Target: Proteasome lid subunit RPN8/RPN11, from Bacillaceae. Its sequence, which may be one domain of the protein, is MAPAMGANGINDSLKNEAPPKDYKIKRDIYERIIAYCEKALPNEACGLLSEVGSVGSSIWPIKNESLNRNRFFMSVDAIKRAFYKMEEKGEHLSAIFHSHPSTPPIPSSYDIKNNPYRSLAYIIVSFYKGKADMACFKMDGKTIAPMKIIIIDD

The binder is a 67-residue minibinder, and the first parent sequence is NRERAERALRRFENKLDVLGLMRQRVRQILEDDGLSEEEIEAAMKEFEEFRREVREAYRRFLEVLRQ

Backbone model:
């Protein structure tokens, strides 16, 4: 049994919650993510999602500051504003998303980076060959592995 | 209770994940866009400063829970 660490830092026992096996999302939010990303074509779009009761419930579009079609970047100020608006709405950050205008919804080497601790869901929307598609992944700092998307109907 | 504390921890971790991911990317994106090392370092510092703010908010939240 691992000993608990003091409260002046986040210890491993508090961080070892079982990761979510799936990402639940309201159907209208699922559709709005796709519509938002489609409207941005041929450019990558990005943004954040927030949840209520472990169900993705709001979309927070954020301007993609990258000049490269195969990359996305969010400014600090845009992130701050989104976090503030989530708090006002009583919702909690659950996912980050971006789009692949012309490649499959599969993480590229650029999408994969080493990070030691992650619980954030990572969503890719694809328009490869004109087909809208969405995939979700978890990142654990060393790998990115698929998560199932479960669409919740109203 | 324990479930509430665990949800709060996850909320802060998710915020730090977004900031860490963007910080990780800022160098390569700005290099590709032709920005100088000085400009890149300034952008990275912005993310570190906000990351610090998020950590401080978390520590204050834990302090309140102890009361």
């Amino acid at each position: 049994m691992a000993p608990a660490m003091g409260a002046n830092g986040i210890n491993d026992s508090l961080k070892n919650e079982a990761p979510p096996k799936d990402y639940k999302i309201k159907r209208d939010i699922y559709e709005r993510i796709i519509a938002y990303c489609e409207k941005a074509l041929p450019n990558e779009a990005c943004g954040l999602l927030s949840e209520v009761g472990s169900v993705g419930s709001s979309i927070w579009p954020i301007k993609n500051e990258s000049l490269n079609r195969n990359r996305f970047f969010m400014s600090v100020d845009a992130i701050k504003r989104a976090f503030y608006k989530m708090e006002e709405k009583g919702e909690h950050l659950s996912a980050i998303f971006h789009s692949h205008p012309s490649t499959p919804p599969i993480p590229s080497s650029y999408d994969i980076k080493n990070n030691p601790y992650r619980s954030l869901a990572y969503i890719i929307v694809s328009f490869y060959k004109g087909k809208a598609d969405m995939a979700c992944f978890k990142m654990d700092g060393k790998t990115i592995a698929p998560m199932k998307i479960i669409i919740i109907d109203d | 209770n324990r479930e509430r504390a665990e949800r709060a921890l996850r909320r802060f971790e998710n915020k730090l994940d977004v900031l860490g991911l963007m910080r990780q990317r800022v160098r390569q994106i700005l290099e590709d866009d032709g920005l100088s090392e000085e400009e890149i370092e300034a952008a990275m510092k912005e993310f570190e400063e906000f990351r610090r703010e998020v950590r401080e908010a978390y520590r204050r939240f834990l302090e309140v829970l102890r009361q």

Every structure and outcome below is computed, not measured: binding is judged from modelled complexes and how their interfaces score.

The first variant carries R25Q, on the binder's first helix, and the calculation ranks it level with the parent sequence. Arg25 packs on the target's Phe72 and Tyr110 and forms a salt bridge with Asp111. Gln25 keeps only the Tyr110 contact. Losing a charge pair would be expected to cost something, but no cost appears, so this salt bridge is probably not critical to the predicted interface. Arg25 stays.

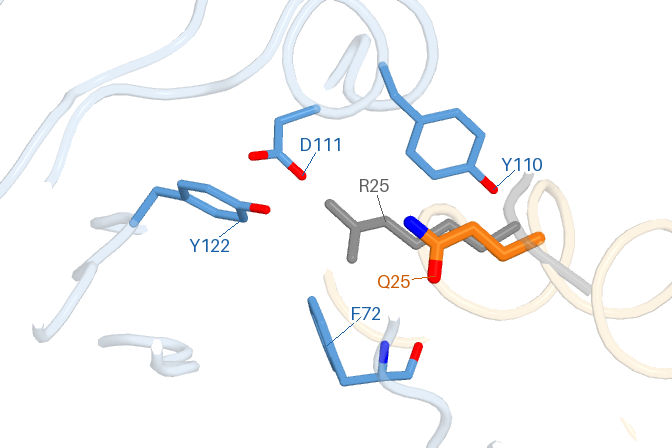
R25Q beside target residues Phe72, Tyr110, Asp111 and Tyr122, with the old side chain gray, the new one orange and the target blue. Throughout, dashed lines are the polar contacts of just the one model drawn; only those that persist from model to model count as bonds in the text.

E53Y, on the second helix, is predicted to be very damaging. Glu53 sits at the margin of the interface, only brushing the target's Lys80. With Tyr53 the model no longer settles on a reliable placement, so there are no new contacts to read. The substitution trades a small acid near a lysine for a large, uncharged ring, and either change could contribute. So slight a contact doesn't explain so large a loss. Glu53 is kept.

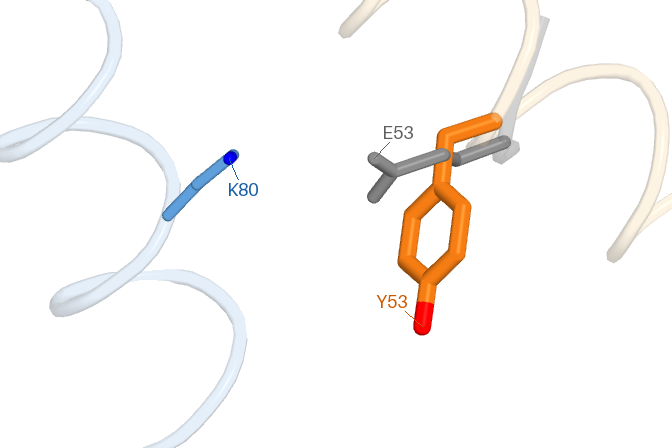
E53Y beside target residue Lys80, with the variant laid onto the parent pose.

F50K, also on helix 2, is strongly disfavored by the calculation. Phe50 lies against Val76, Lys80 and Phe83 on a target helix. Once Lys50 replaces it, the complex is no longer predicted with confidence. The likely reason is that a charged chain cannot replace an aromatic ring against Val76 and Phe83, and it also brings a second positive charge close to Lys80. Phe50 remains.

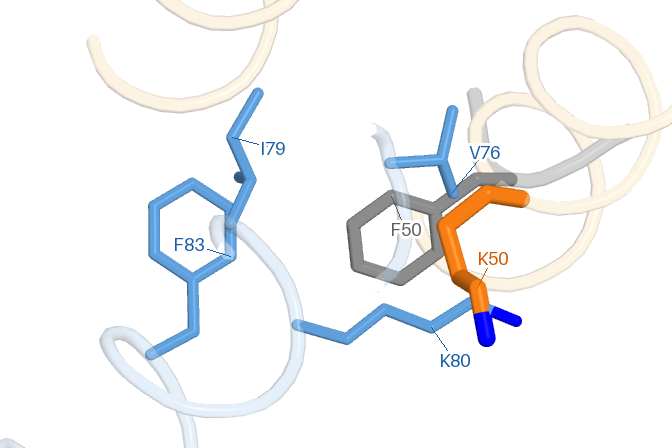
F50K beside target residues Val76, Ile79, Lys80 and Phe83, with the variant laid onto the parent pose.

F50M tests the same position with an uncharged, oily side chain, and it too ranks far lower than the parent sequence. The contacts at stake are again those with Val76, Lys80 and Phe83, and again no dependable pose emerges. Since methionine is hydrophobic, greasiness alone seems not to be enough here; what Met50 and Lys50 both lack is the aromatic ring. Phe50 is retained.

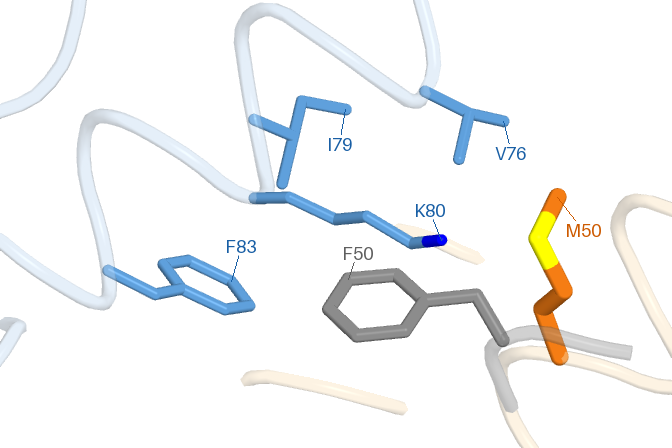
F50M beside target residues Val76, Ile79, Lys80 and Phe83, with the variant laid onto the parent pose.

R59K, further along helix 2, leaves predicted binding essentially unchanged. Arg59 makes no lasting contact with the target, and neither does Lys59. The substitution also preserves the positive charge, so a neutral result is what one would expect away from the interface. The parent sequence keeps Arg59.

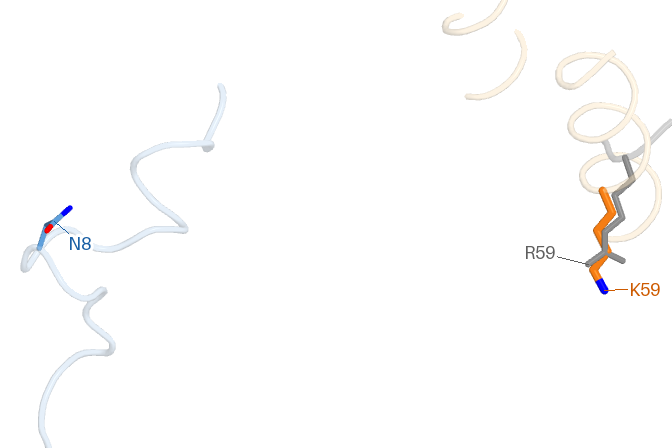
R59K beside target residue Asn8.

D33K, near the end of helix 1, is favored by the calculation. Asp33 packs on the target's Leu67. Lys33 keeps that contact and adds a salt bridge with Glu65, along with a hydrogen bond from its side chain to the Glu65 backbone. The probable benefit is one of charge: an acid near Glu65 gives way to a base that can pair with it. Small shifts also appear elsewhere, with Glu46 now touching Val76 and lying near the like-charged Asp77. D33K is carried forward into a new parent sequence.

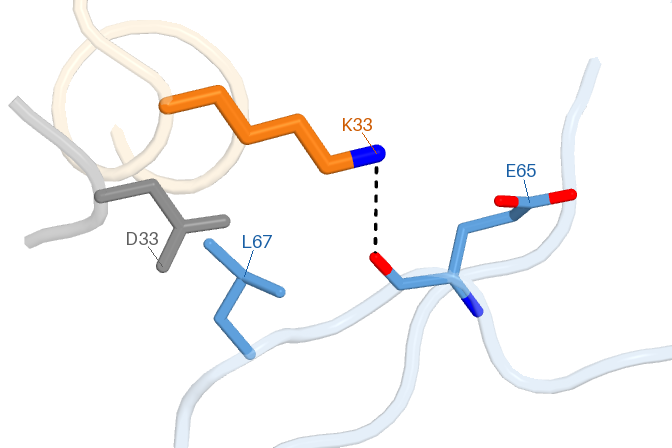
D33K beside target residues Glu65 and Leu67.

K15E reverses a charge in the middle of helix 1, and predicted binding is far weaker. In the parent sequence Lys15 packs on Phe83 and Leu93, and in the starting model it also pairs with Glu87. The model offers no credible arrangement for Glu15. Placing a negative charge near Glu87 would probably replace attraction with repulsion. Lys15 stays.

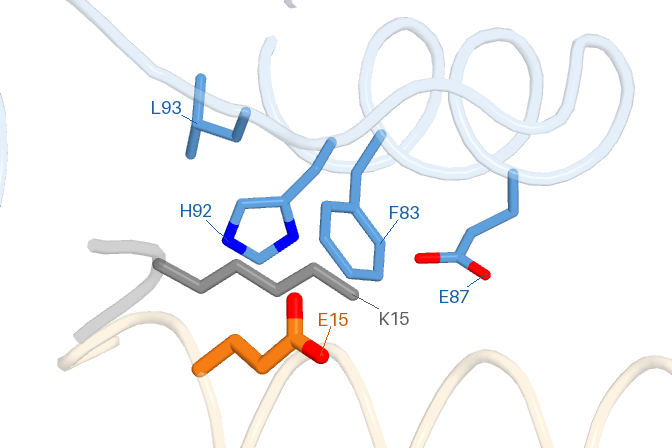
K15E beside target residues Phe83, Glu87, His92 and Leu93.

R25K returns to position 25, and predicted affinity neither rises nor falls appreciably. In this parent sequence, the Arg25 side chain hydrogen-bonds to the backbone of Phe72 and packs on Tyr110. Lys25 does both and also reaches Phe73. Positive charge and length are retained, which fits the neutral result, while the earlier glutamine suggests that even the charge is dispensable. Arg25 is kept.

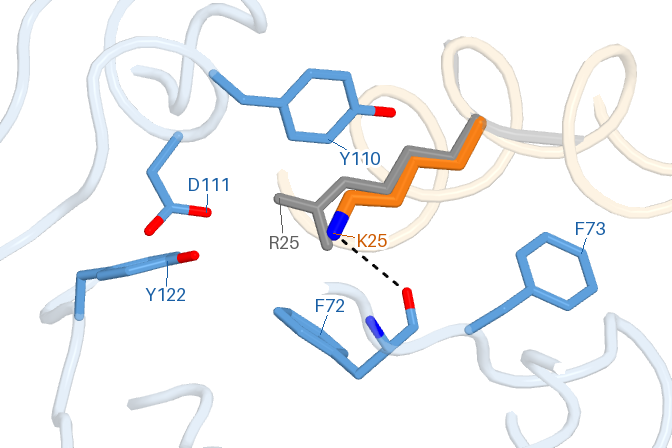
R25K beside target residues Phe72, Phe73, Tyr110, Asp111 and Tyr122.

V26D, the next residue along helix 1, is predicted to be severely damaging. Val26 packs on the target's Phe73, and Asp26 is still modelled against that same ring. Contact alone therefore doesn't decide the matter; a likely reason is that a charged carboxylate is poor company for an aromatic side chain. Nearby, Phe47 gains a contact with Ile79 while Leu19 loses one with Phe83. Val26 is retained.

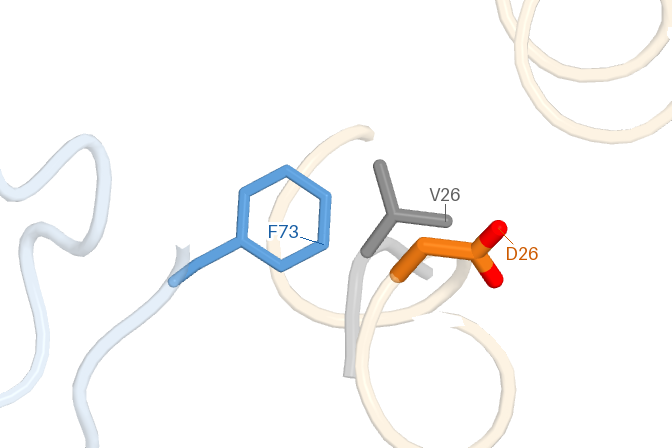
V26D beside target residue Phe73.

R11N, toward the start of helix 1, is predicted to be advantageous. Arg11 packs on the target's His92 and hydrogen-bonds to it. Asn11 still packs on His92, but its side chain now hydrogen-bonds to the backbone of Leu93 instead. The shorter polar chain possibly suits this strand better than a long charged one, though the contacts show an exchange of hydrogen bonds rather than a clear surplus. R11N joins D33K in the parent sequence.

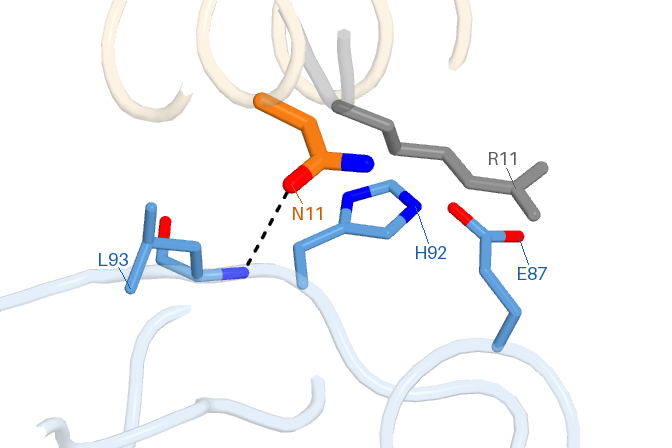
R11N beside target residues Glu87, His92 and Leu93.

E13P, two residues on, drops far below the parent sequence in the ranking. Glu13 only grazes Asn8 and Ser119, and Pro13 still grazes Ser119. The larger change is in the whole pose, which moves: Asp17 gains a hydrogen bond to Ser119, but Asn14 loses the one to the Leu120 backbone. Proline fits poorly inside a helix, so the damage may come through the binder's own shape rather than through lost contacts at this site. Glu13 stays.

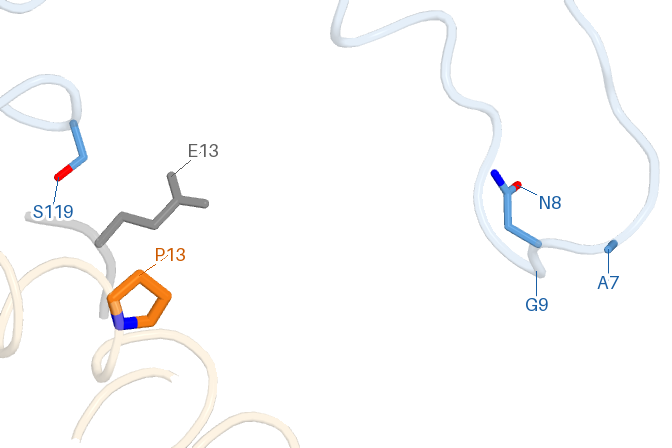
E13P beside target residues Ala7, Asn8, Gly9 and Ser119.

F50K is tried again, now alongside D33K and R11N, and it is still predicted to be highly damaging. Phe50 makes the same contacts with Val76, Lys80 and Phe83, and Lys50 again leaves the model without a trustworthy pose. The two accepted substitutions don't rescue it, consistent with a lasting need for an aromatic residue here. Phe50 remains.

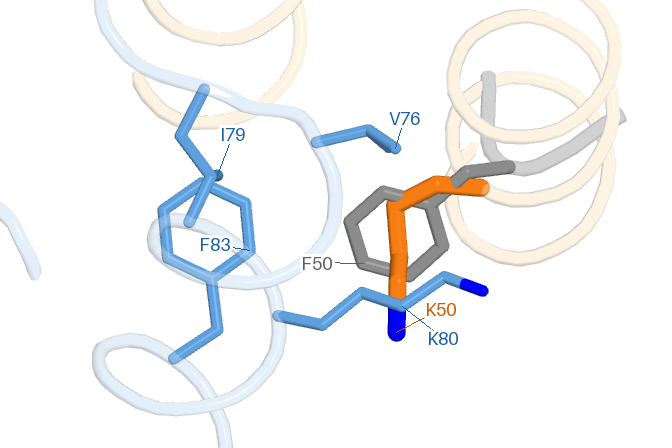
F50K in the newer parent sequence, beside target residues Val76, Ile79, Lys80 and Phe83, with the variant laid onto the parent pose.

M22F, in the middle of helix 1, is heavily disfavored. Met22 packs among Phe72, Phe73, Met74 and Ile79. Phe22 keeps Ile79 but otherwise turns to Cys46, Ile62 and Ile96, and the binder's pose shifts with it. Arg25 loses its contacts with Phe72 and Tyr110, and Val18 exchanges Ile79 for Leu93. Both side chains are hydrophobic, so the likely difficulty is the bulk and rigidity of the ring. Met22 is kept.

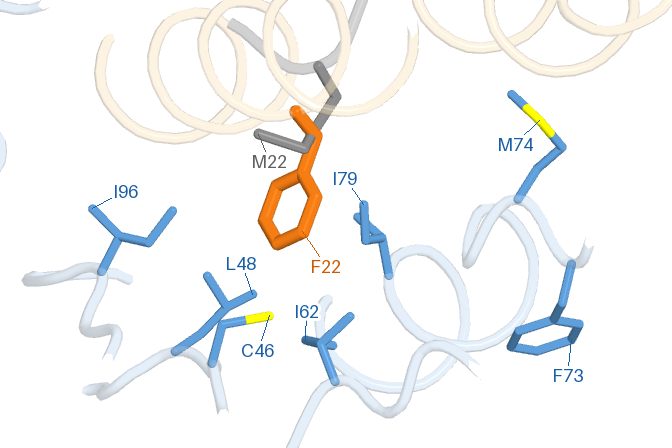
M22F beside target residues Cys46, Leu48, Ile62, Phe73, Met74, Ile79 and Ile96.

E13M puts a helix-friendly residue where proline was tried, yet predicted affinity again decreases sharply. Glu13 has only its light touches on Asn8 and Ser119 to lose, and Met13 yields no reliable pose. Helix disruption therefore can't be the whole story at this position. Both replacements remove a negative charge, but the contacts don't show why that should matter so much. Glu13 stays.

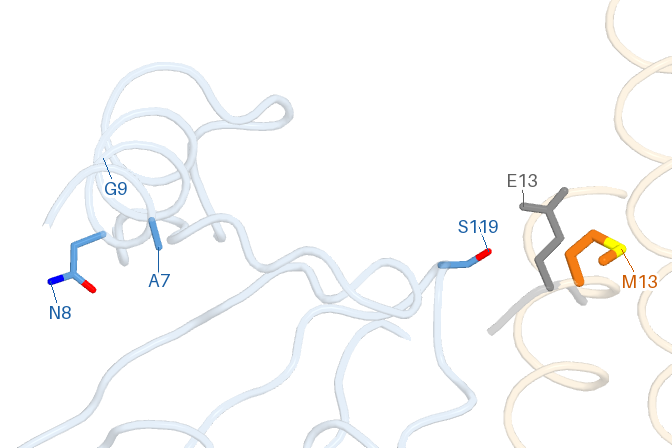
E13M beside target residues Ala7, Asn8, Gly9 and Ser119.

D17A, one turn further along helix 1, is predicted to be tolerated, with no real change in rank. Asp17 packs on Tyr117 and Leu120, and its side chain hydrogen-bonds to the backbone of Arg118. Ala17 loses that bond but keeps both packing contacts, while Glu13 and Leu16 each gain contact with Tyr117. The retained packing may offset the lost bond. Asp17 is kept.

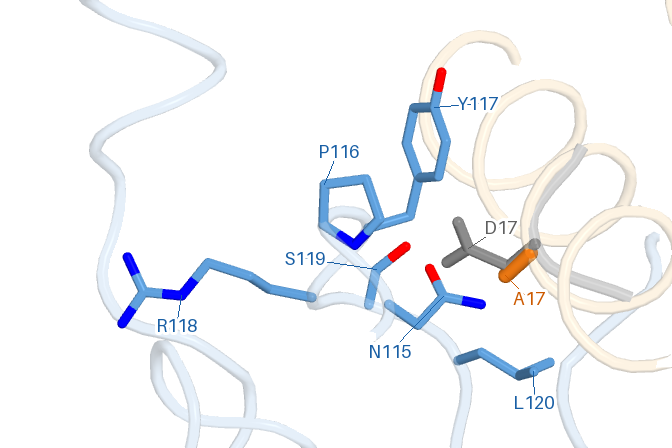
D17A beside target residues Asn115, Pro116, Tyr117, Arg118, Ser119 and Leu120.

I29Y, toward the end of helix 1, comes out level with the parent sequence. Ile29 packs on Ser66 and Phe73; Tyr29 holds on to Phe73 only. Around it, Lys33 loses its hydrogen bond to the Glu65 backbone, while Arg25 bonds to Tyr122 and Glu46 pairs with Lys80. An aromatic ring can plausibly replace isoleucine against Phe73, with gains and losses nearby roughly balancing. Ile29 is retained.

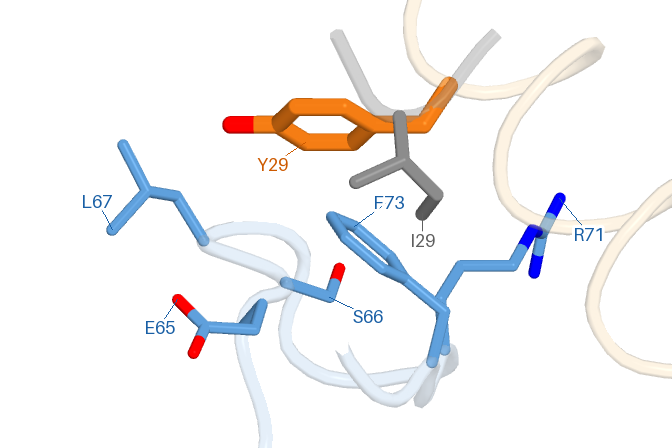
I29Y beside target residues Glu65, Ser66, Leu67, Arg71 and Phe73.

V18T, at the center of helix 1, is predicted to be badly damaging. Val18 packs against Leu48, Ile79, Phe83 and Leu120, a thoroughly hydrophobic setting. Threonine is nearly the same size but carries a hydroxyl, and no dependable pose is found with it. Polarity, rather than bulk, is the probable fault. Val18 stays.

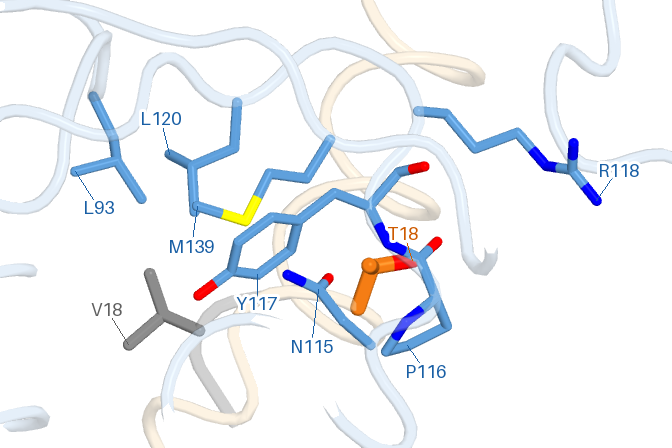
V18T beside target residues Leu93, Asn115, Pro116, Tyr117, Arg118, Leu120 and Met139, with the variant laid onto the parent pose.

The best design is therefore the starting sequence with R11N/D33K, and it is predicted to bind far more strongly than the start: NRERAERALRNFENKLDVLGLMRQRVRQILEDKGLSEEEIEAAMKEFEEFRREVREAYRRFLEVLRQ

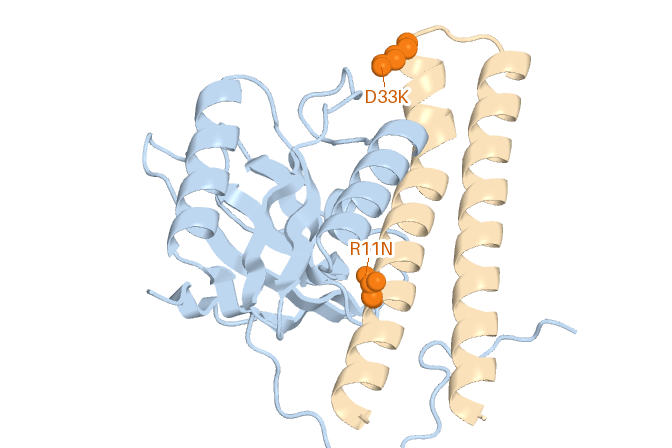
The whole final complex, with the target pale blue, the binder pale orange and the side chains that differ from the start shown as orange spheres.

What the predictions favor for this target is a hydrophobic core framed by well-placed polar groups. Position 18 wants a small, purely hydrophobic side chain against Leu48, Ile79, Phe83 and Leu120. Position 22 favors flexible methionine over phenylalanine, and position 26 favors valine over a charge beside Phe73. On helix 2, position 50 appears to need its aromatic ring, since neither lysine nor methionine replaces it.

Around that core, charge should complement the target. A base at position 33 suits Glu65, and a base at position 15 suits the neighborhood of Glu87, where an acid is best avoided. Asparagine at position 11 is favored beside His92 and Leu93. Positions 17, 25 and 29 look more forgiving, at least toward the few replacements tried, and position 59 lies outside the interface. Positions 13 and 53 call for caution: their glutamates barely meet the target, yet every replacement tried is predicted to be costly, for reasons the contacts leave open.